Biochemist: What is the target, and where is the site?

Structural biologist: It is a bacterial protein with a ParE-like toxin domain. The site is a face of beta strands bordered by loops and helices, and our binder is a nanobody, numbered sequentially along its chain. All structures and binding effects here are inferred by computation, not observed.

Biochemist: The target sequence is MISHTTDRFRKALKELPDHIQHQAKVAFELWKKNPYHPSLRFKQIHSSKPIYSVRIGRGYRAIGVQEDEVMIWFWIGSHADYDKLITQI

The starting nanobody is QVQLQESGGGLVQSGGSLRLSCAASRNIRGFYATGWYRQAPGNQRELVASITGRGFTRYVDSVKGRFTISRDIAENTVYLQMNSLNPEDTAVYYCKGSEIGGIDVPYYWGKGTQVTVSS

The predicted pose of the binder on its target:
């Protein structure tokens, strides 16, 4: 499965602390090797659409959409912002 | 809303070529993926080819080497170049666009264009 990011995702990531940016890189490399690694908490978060999340360190998550065996990461943010966002799905 | 309009279908002899176009009613720069699907009578609609916003392409095995998907951002148009056509390629071809709107991922479909390949 191929992994891409959107411009919006990259801009949001750049505004996070450097250690979170590093943790994101580590998480995505692990996801490419083993998306079901327990530390990733990789899961579908929409009942019908292929929208997924992964854990980034202790306090952050990223959201992606799968299309044609490509994962497109389009959102990253704090776990608190993530919790608010997923209640609207 | 986005409207997609396919064109370029028709009748062609086996071994021939066609180029399908999919014109979007607005800027396709925001699409994270666009693609072509086809549906033959009695079958479900199936993926033929897709291209992501970064330009990565994918093809179903039966069309690899014969079909090429591309897009022109300035013209808001997605293309499918179909070479070495055979009768099994006969179908209605549909354009699909995929967008990210906040956390939602809306899909848009064209009305389809008929491709008929005679033996």
């Amino acid at each position: 499965m191929i992994s891409h990011t959107t411009d919006r995702f990259r801009k949001a990531l750049k505004e996070l602390p450097d250690h979170i940016q590093h943790q994101a890189k580590v998480a995505f490399e692990l996801w490419k090797k083993n998306p079901y690694h327990p530390s990733l908490r990789f899961k579908q978060i929409h009942s019908s659409k292929p929208i997924y999340s992964v854990r980034i360190g202790r306090g952050y998550r990223a959201i992606g959409v799968q299309e044609d065996e490509v994962m497109i990461w389009f959102w990253i943010g704090s776990h608190a912002d993530y919790d608010k966002l997923i209640t609207q799905i | 809303q986005v409207q997609l309009q396919e064109s370029g279908g028709g009748l062609v002899q086996s071994g021939g070529s066609l180029r399908l176009s999919c014109a979007a009613s607005r800027n396709i720069r925001g699409f994270y993926a666009t693609g072509w699907y086809r549906q033959a009578p009695g079958n479900q609609r199936e993926l033929v080819a897709s291209i992501t916003g970064r330009g990565f392409t994918r093809y179903v095995d039966s069309v690899k080497g014969r079909f090429t998907i591309s897009r022109d951002i300035a013209e808001n148009t997605v293309y499918l170049q179909m070479n070495s056509l055979n009768p099994e390629d006969t179908a209605v071809y549909y354009c699909k666009g995929s967008e990210i709107g906040g956390i939602d991922v809306p899909y848009y479909w064209g009305k389809g264009t008929q491709v008929t390949v005679s033996s």

Say whether Asp104→Gln with Val105→Trp, in the nanobody's CDR3, raises binding.

Structural biologist: It doesn't; predicted binding falls. The pair removes a negative charge and adds a bulky ring, but neither the start nor this mutant docks reliably, so contacts cannot explain the drop. The start remains our working design.

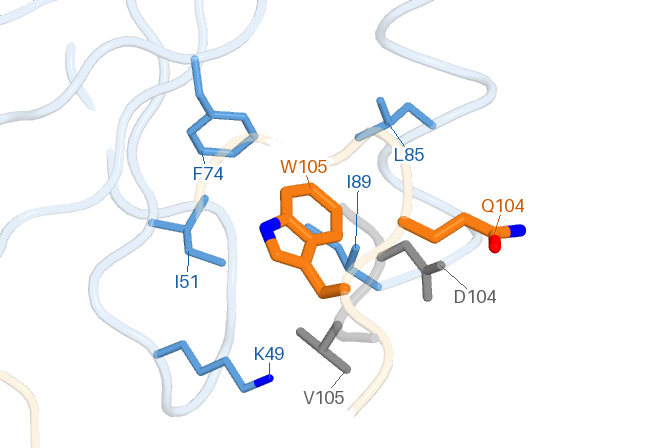
Val105→Trp and Asp104→Gln near target Lys49, Ile51 and Phe74, with the old binder laid onto the new pose, old side chains gray, new ones orange and target residues blue. In every panel, a dashed line is a polar contact in that particular model; a bond that most other predictions lack is treated as absent in the text.

Biochemist: Briefly: Ile100→Met in CDR3, and binding?

Structural biologist: Impairs it, by prediction. A branched hydrophobic side chain becomes a more flexible one, and the placement on the target stays uncertain. We keep Ile100.

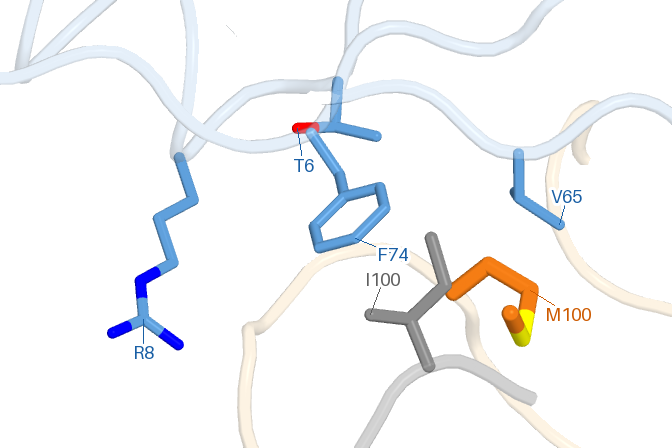
Ile100→Met near target Thr6, Arg8, Val65 and Phe74.

Biochemist: What would you expect from Ser50→Ala in CDR2 with Ile103→Phe in CDR3?

Structural biologist: Probably nothing. Dropping a hydroxyl and adding an aromatic ring leaves predicted binding about level, still without a dependable complex. Neither mutation is kept.

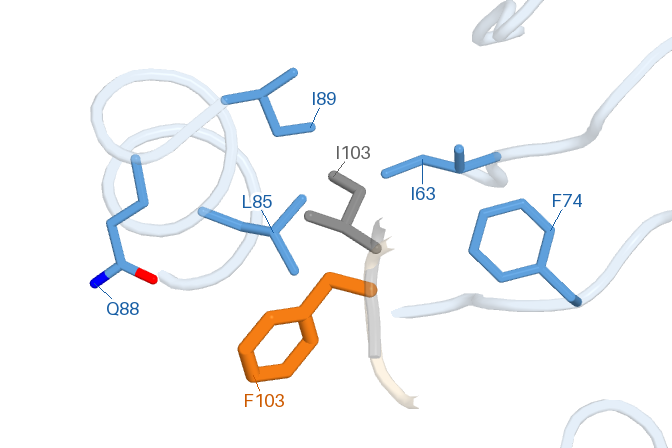
Ile103→Phe near target Ile63, Phe74, Leu85 and Ile89.

Biochemist: Is the CDR3 mutant with Ile100→Val, Gly102→Met and Val105→Ile a worse binder than the working design?

Structural biologist: Yes, it is predicted to be worse. It resizes two hydrophobic residues and replaces a flexible glycine. With the docking unresolved, I can't single out a cause.

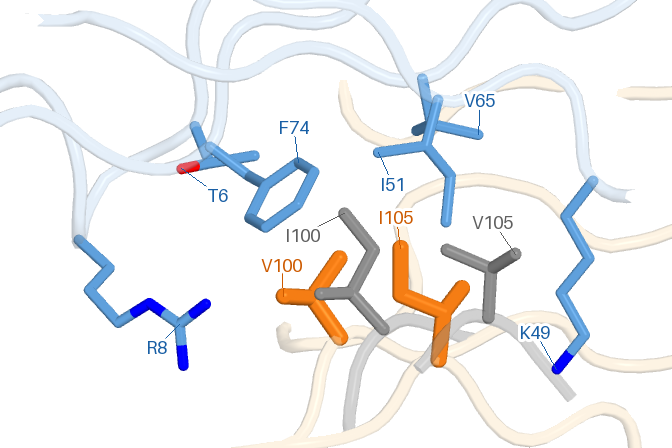
Val105→Ile and Ile100→Val near target Lys49, Ile51, Val65 and Phe74.

Biochemist: Say whether Val105→Tyr alone raises binding.

Structural biologist: It doesn't; it lowers the computed binding. All three mutants enlarging Val105 have fared worse, which may mean a small side chain suits it, though none gives a trustworthy structure. The start stands.

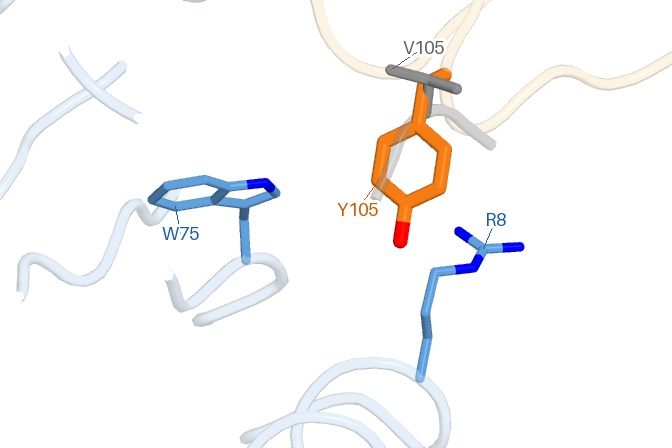
Val105→Tyr near target Arg8 and Trp75, with the old binder laid onto the new pose.

Biochemist: Briefly: Arg29→Ser and Ala33→Met in CDR1, plus Arg54→Glu in CDR2?

Structural biologist: They improve predicted binding, and a credible complex emerges. Met33 lies against the target's Glu67, Val70 and Ile72, where its long nonpolar chain can cover more strand surface than alanine could. Glu54 forms a salt bridge with target Arg10, which an arginine would be expected to repel. Ser29 makes no lasting contact. The three share the credit, and this becomes the working design.

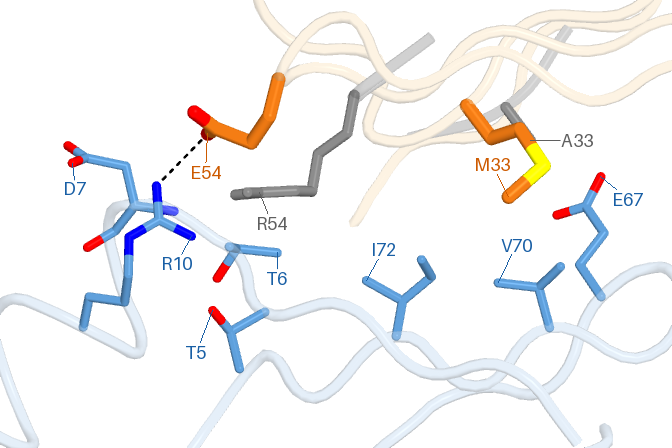
Arg54→Glu and Ala33→Met with target Asp7, Arg10, Glu67, Val70 and Ile72.

Biochemist: What should Glu54→Ala with Phe56→Ala, both in CDR2, do to binding?

Structural biologist: Probably weaken it. Position 54 loses its salt bridge to target Arg10 and all steady contact. Phe56 rested against target His4, which Ala56 only grazes. Shortening both side chains plausibly leaves too little of CDR2 touching the target, so we keep the longer pair.

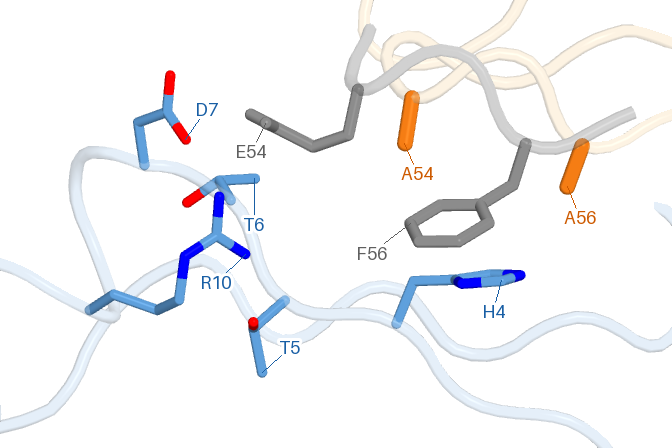
Glu54→Ala and Phe56→Ala near target His4, Thr6 and Arg10.

Biochemist: Is a mutant with Glu54→Met, plus Ser98→Ile and Gly102→Asn in CDR3, worse than the working design?

Structural biologist: Yes, far worse in the prediction, and the docking becomes unreliable again. Glu54 paired with target Arg10, and Ser98 hydrogen-bonded to target Glu67; neither hydrophobic replacement can make those bonds. Gly102 only brushed the target's Arg8 and Phe74, but asparagine could restrict the loop. Any of these may contribute, and none is kept.

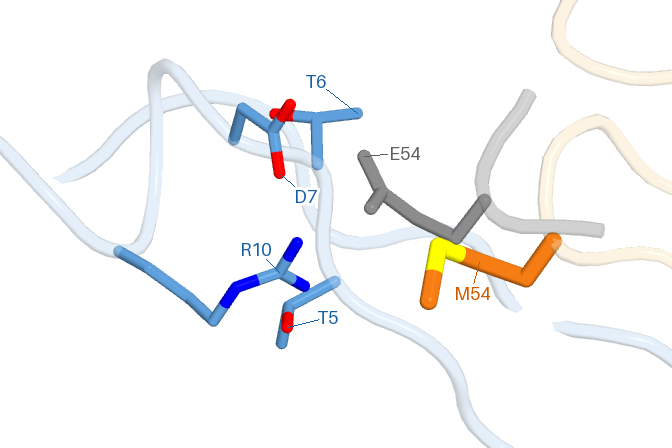
Glu54→Met near target Thr5, Thr6, Asp7 and Arg10.

Biochemist: Say whether Thr52→Val with Thr57→Lys, in CDR2, raises binding.

Structural biologist: It doesn't; modelled binding drops. Thr52 only skimmed target His4, whereas Val52 sits against both His4 and Ile72, and position 57 has no steady contact either way. Elsewhere, though, the binder's Glu54 comes close to the like-charged target Asp7, and framework Leu47 loses target Asp68. Those shifts may outweigh the local gain, so both threonines stay.

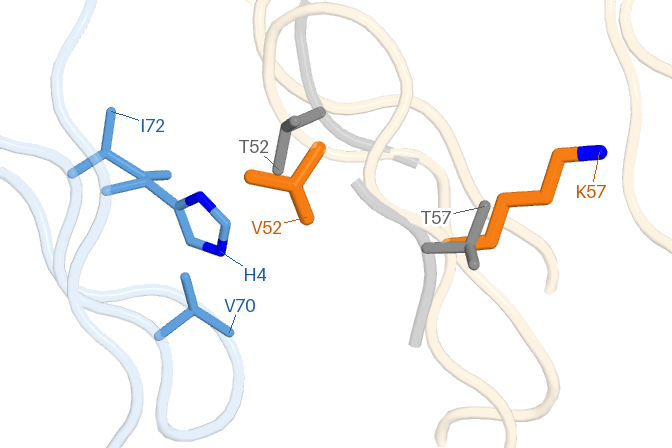
Thr52→Val and Thr57→Lys with target His4, Val70 and Ile72.

Biochemist: Briefly: Tyr32→Phe in CDR1 with Pro106→Ala in CDR3?

Structural biologist: The pair improves predicted binding. Phe32 retains the ring's contact with the target's Val65 and Ile72 and lies against Glu67, though without tyrosine's hydrogen bond to it. Position 106 has no steady contact before or after, but removing proline may let CDR3 settle differently. The binder's Val105 gains a backbone hydrogen bond to target Lys49 while leaving Phe74, and its Ile103 reaches target Trp75. Both mutations enter the working design.

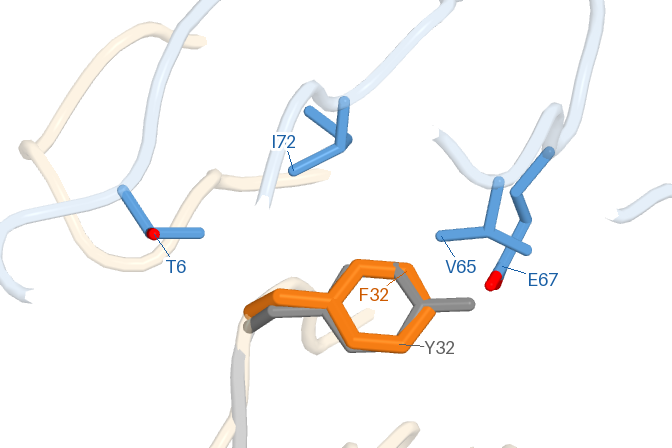
Tyr32→Phe with target Thr6, Val65, Glu67 and Ile72.

Biochemist: What do you expect of Tyr107→Ser in CDR3?

Structural biologist: Probably no change in binding. Tyr107 only grazed the target's Pro50, Val65 and Glu67, and serine still brushes Glu67. The binder's Ile103 loses target Ile63 and Trp75 at no evident cost, so these contacts seem peripheral. Tyr107 stays.

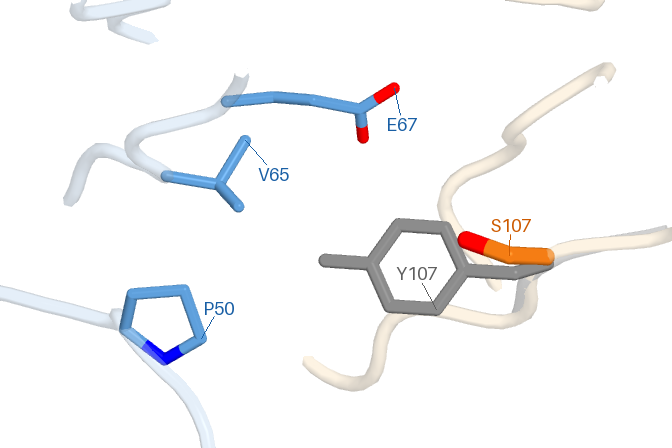
Tyr107→Ser near target Pro50, Val65 and Glu67.

Biochemist: Is the mutant with Thr52→Asn, Phe56→Lys and Ile100→Leu worse than the working design?

Structural biologist: Yes, it is computed to be worse. Lys56 still meets target His4, and Leu100 still meets target Phe74. Asn52 keeps a glancing touch on His4 but loses threonine's slight contact with target Ile72, and the binder's Met33 comes away from target Val70. The fit may be looser, but the contacts don't identify a culprit. We keep none of them.

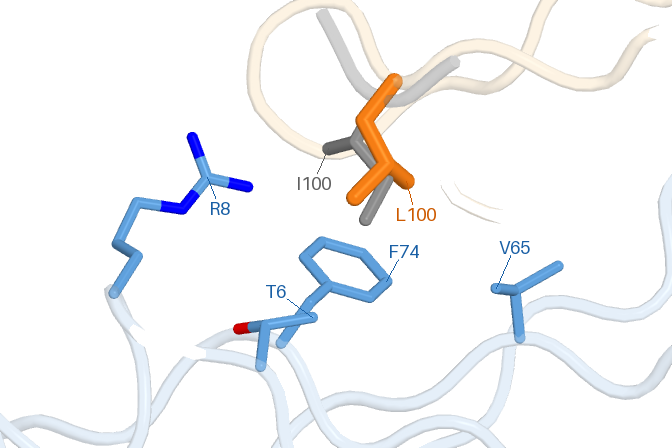
Ile100→Leu near target Thr6, Arg8, Val65 and Phe74.

Biochemist: Say whether Phe32→Tyr raises binding.

Structural biologist: It does, in the prediction. The ring still covers the target's Val65, Glu67 and Ile72, and the hydroxyl restores the hydrogen bond to Glu67. Tyrosine suits a spot where hydrophobic surface adjoins a carboxylate, and the gain comes even though the binder's Ile103 loses target Ile63 and Trp75. This is the new working design. It also points to Pro106→Ala as the source of the earlier pair's benefit.

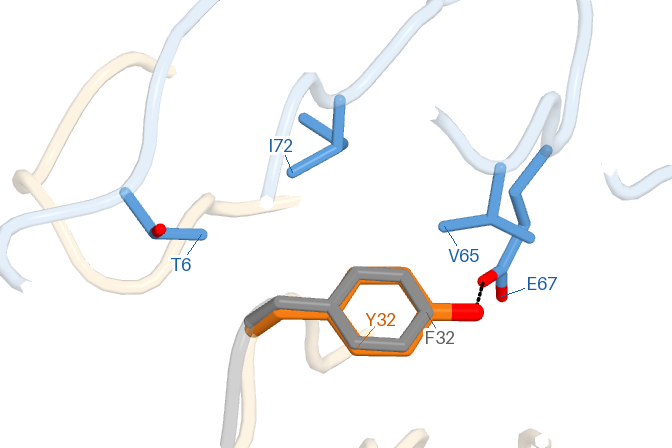
Phe32→Tyr with target Thr6, Val65, Glu67 and Ile72.

Biochemist: Briefly: Thr52→Val with Gly53→Ala in CDR2?

Structural biologist: No appreciable predicted effect. Valine rests against target His4 as threonine now does, and position 53 stays out of steady contact. The binder's Ile103 regains target Ile63 without evident benefit. The working design is unchanged.

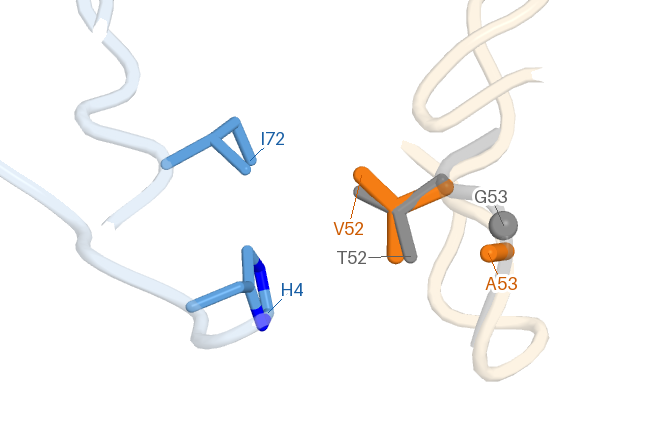
Thr52→Val and Gly53→Ala near target His4 and Ile72.

Biochemist: What would Gly30→Asp and Thr34→Ser in CDR1, together with Thr52→Val, do to binding?

Structural biologist: Probably nothing much. Positions 30 and 34 make no stable contact, and Val52 keeps target His4. The binder's Phe56 and Ile103 pick up target Ile2 and Trp75, respectively. Against that, its Met33 and Asp104 lose packing with target Ile72 and Lys49, and its Glu54 nears target Asp7. Gains and losses may cancel, and nothing is carried forward.

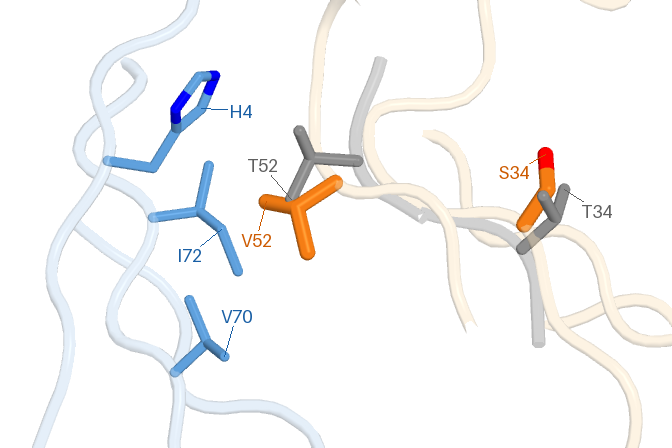
Thr52→Val and Thr34→Ser near target His4, Val70 and Ile72.

Biochemist: Is the Glu54→Gln, Phe56→His mutant worse than the working design?

Structural biologist: No, it is predicted to be about equivalent. Gln54 gives up the salt bridge to target Arg10 and settles against target Thr6, while His56 keeps a ring against target His4. So the salt bridge appears dispensable in this pairing. Unlike the two alanines, these side chains both still reach the target, which may be what matters. Glu54 and Phe56 stay.

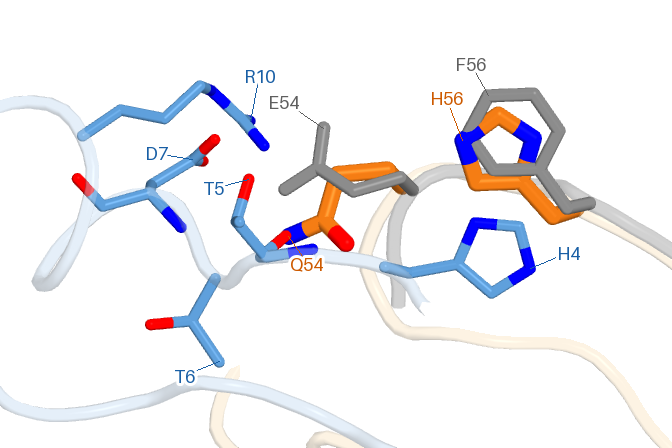
Glu54→Gln and Phe56→His with target His4, Thr6 and Arg10.

Biochemist: Say whether Thr52→Val by itself raises binding.

Structural biologist: It doesn't; predicted binding is flat. The two side chains are similar in shape and both lie against target His4, so the hydroxyl seems unimportant. The binder's Phe56 gains target Ile2 as its Met33 loses target Ile72. We keep Thr52. This hints that the earlier drop alongside Thr57→Lys came from the lysine, though the background differed.

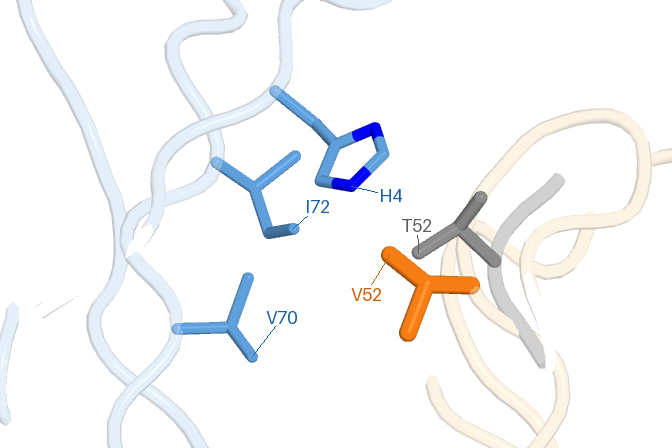
Thr52→Val near target His4, Val70 and Ile72.

Biochemist: Briefly: Tyr32→Pro and binding?

Structural biologist: Impairs it, as modelled. Proline keeps contact with target Ile72 but loses Val65 and Glu67, hydrogen bond included. The binder's Lys96 also loses its salt bridge to Glu67, and its Ile103 regaining target Ile63 doesn't compensate. Proline is probably too short to span this patch, and it may distort CDR1. Tyr32 stays.

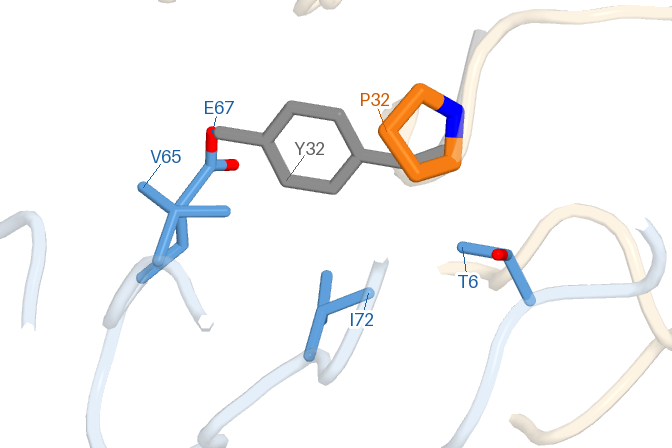
Tyr32→Pro with target Thr6, Val65, Glu67 and Ile72.

Biochemist: What would you expect from Gly30→Asp alone?

Structural biologist: Probably no change in binding. Neither residue holds a contact with the target. A salt bridge appears between the binder's Arg58 and target Glu69, but brings no clear predicted gain, so Gly30 stays.

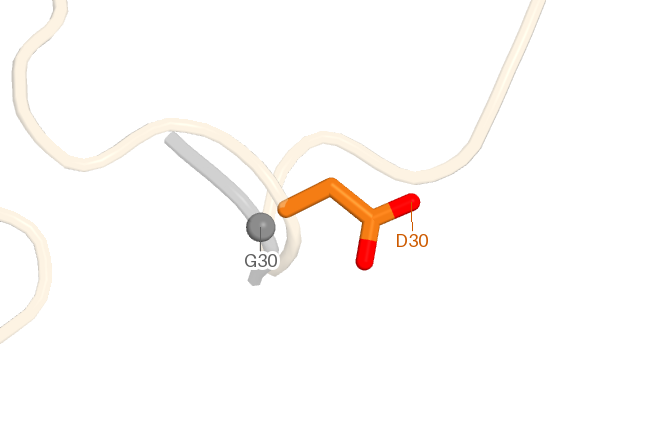
Gly30→Asp, with no target residue close enough to be drawn.

Biochemist: Which design comes out best overall?

Structural biologist: The working design, which differs from the start by Arg29→Ser, Ala33→Met, Arg54→Glu and Pro106→Ala. It is predicted to bind far better than the start, although its interface is modelled with only moderate confidence.

Its sequence is QVQLQESGGGLVQSGGSLRLSCAASRNISGFYMTGWYRQAPGNQRELVASITGEGFTRYVDSVKGRFTISRDIAENTVYLQMNSLNPEDTAVYYCKGSEIGGIDVAYYWGKGTQVTVSS

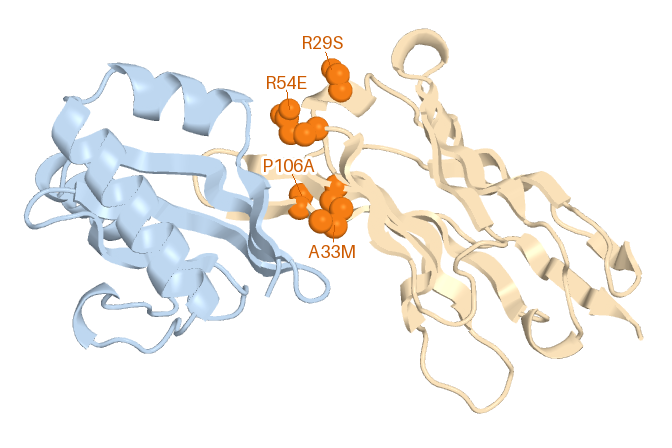
The whole final complex, with the target pale blue, the binder pale orange and side chains that differ from the start as orange spheres.

Biochemist: So what does this target want from a binder?

Structural biologist: The predictions favor covering the hydrophobic strand face while pairing with the charges around it. The binder's Tyr32 and Met33 together cover the target's Val65, Val70 and Ile72. At 32, tyrosine is favored over phenylalanine and proline, apparently because it offers both a ring and a hydrogen bond to target Glu67. That glutamate also engages the binder's Lys96 and Ser98, while neighboring target Asp68 meets the binder's Tyr37, Leu47 and Arg58.

In CDR2, they favor side chains that reach the target's N-terminal segment: threonine or valine at 52, with Glu54 and Phe56 or with Gln54 and His56. In CDR3, hydrophobic Ile100 and Ile103 meet target Phe74, with Ile103 extending to the target's Leu85 and Ile89. The binder's Val105 covers target Ile51 and Val65, and its backbone and Asp104 hold target Lys49. Alanine is preferred to proline at 106, probably for the loop's shape.

The predictions argue against proline at 32, shortening both 54 and 56 to alanine, and the combination that makes 54 and 98 hydrophobic and puts asparagine at 102. More tentatively, since those mutants never dock reliably, they also disfavor methionine at 100 and a bulky aromatic at 105.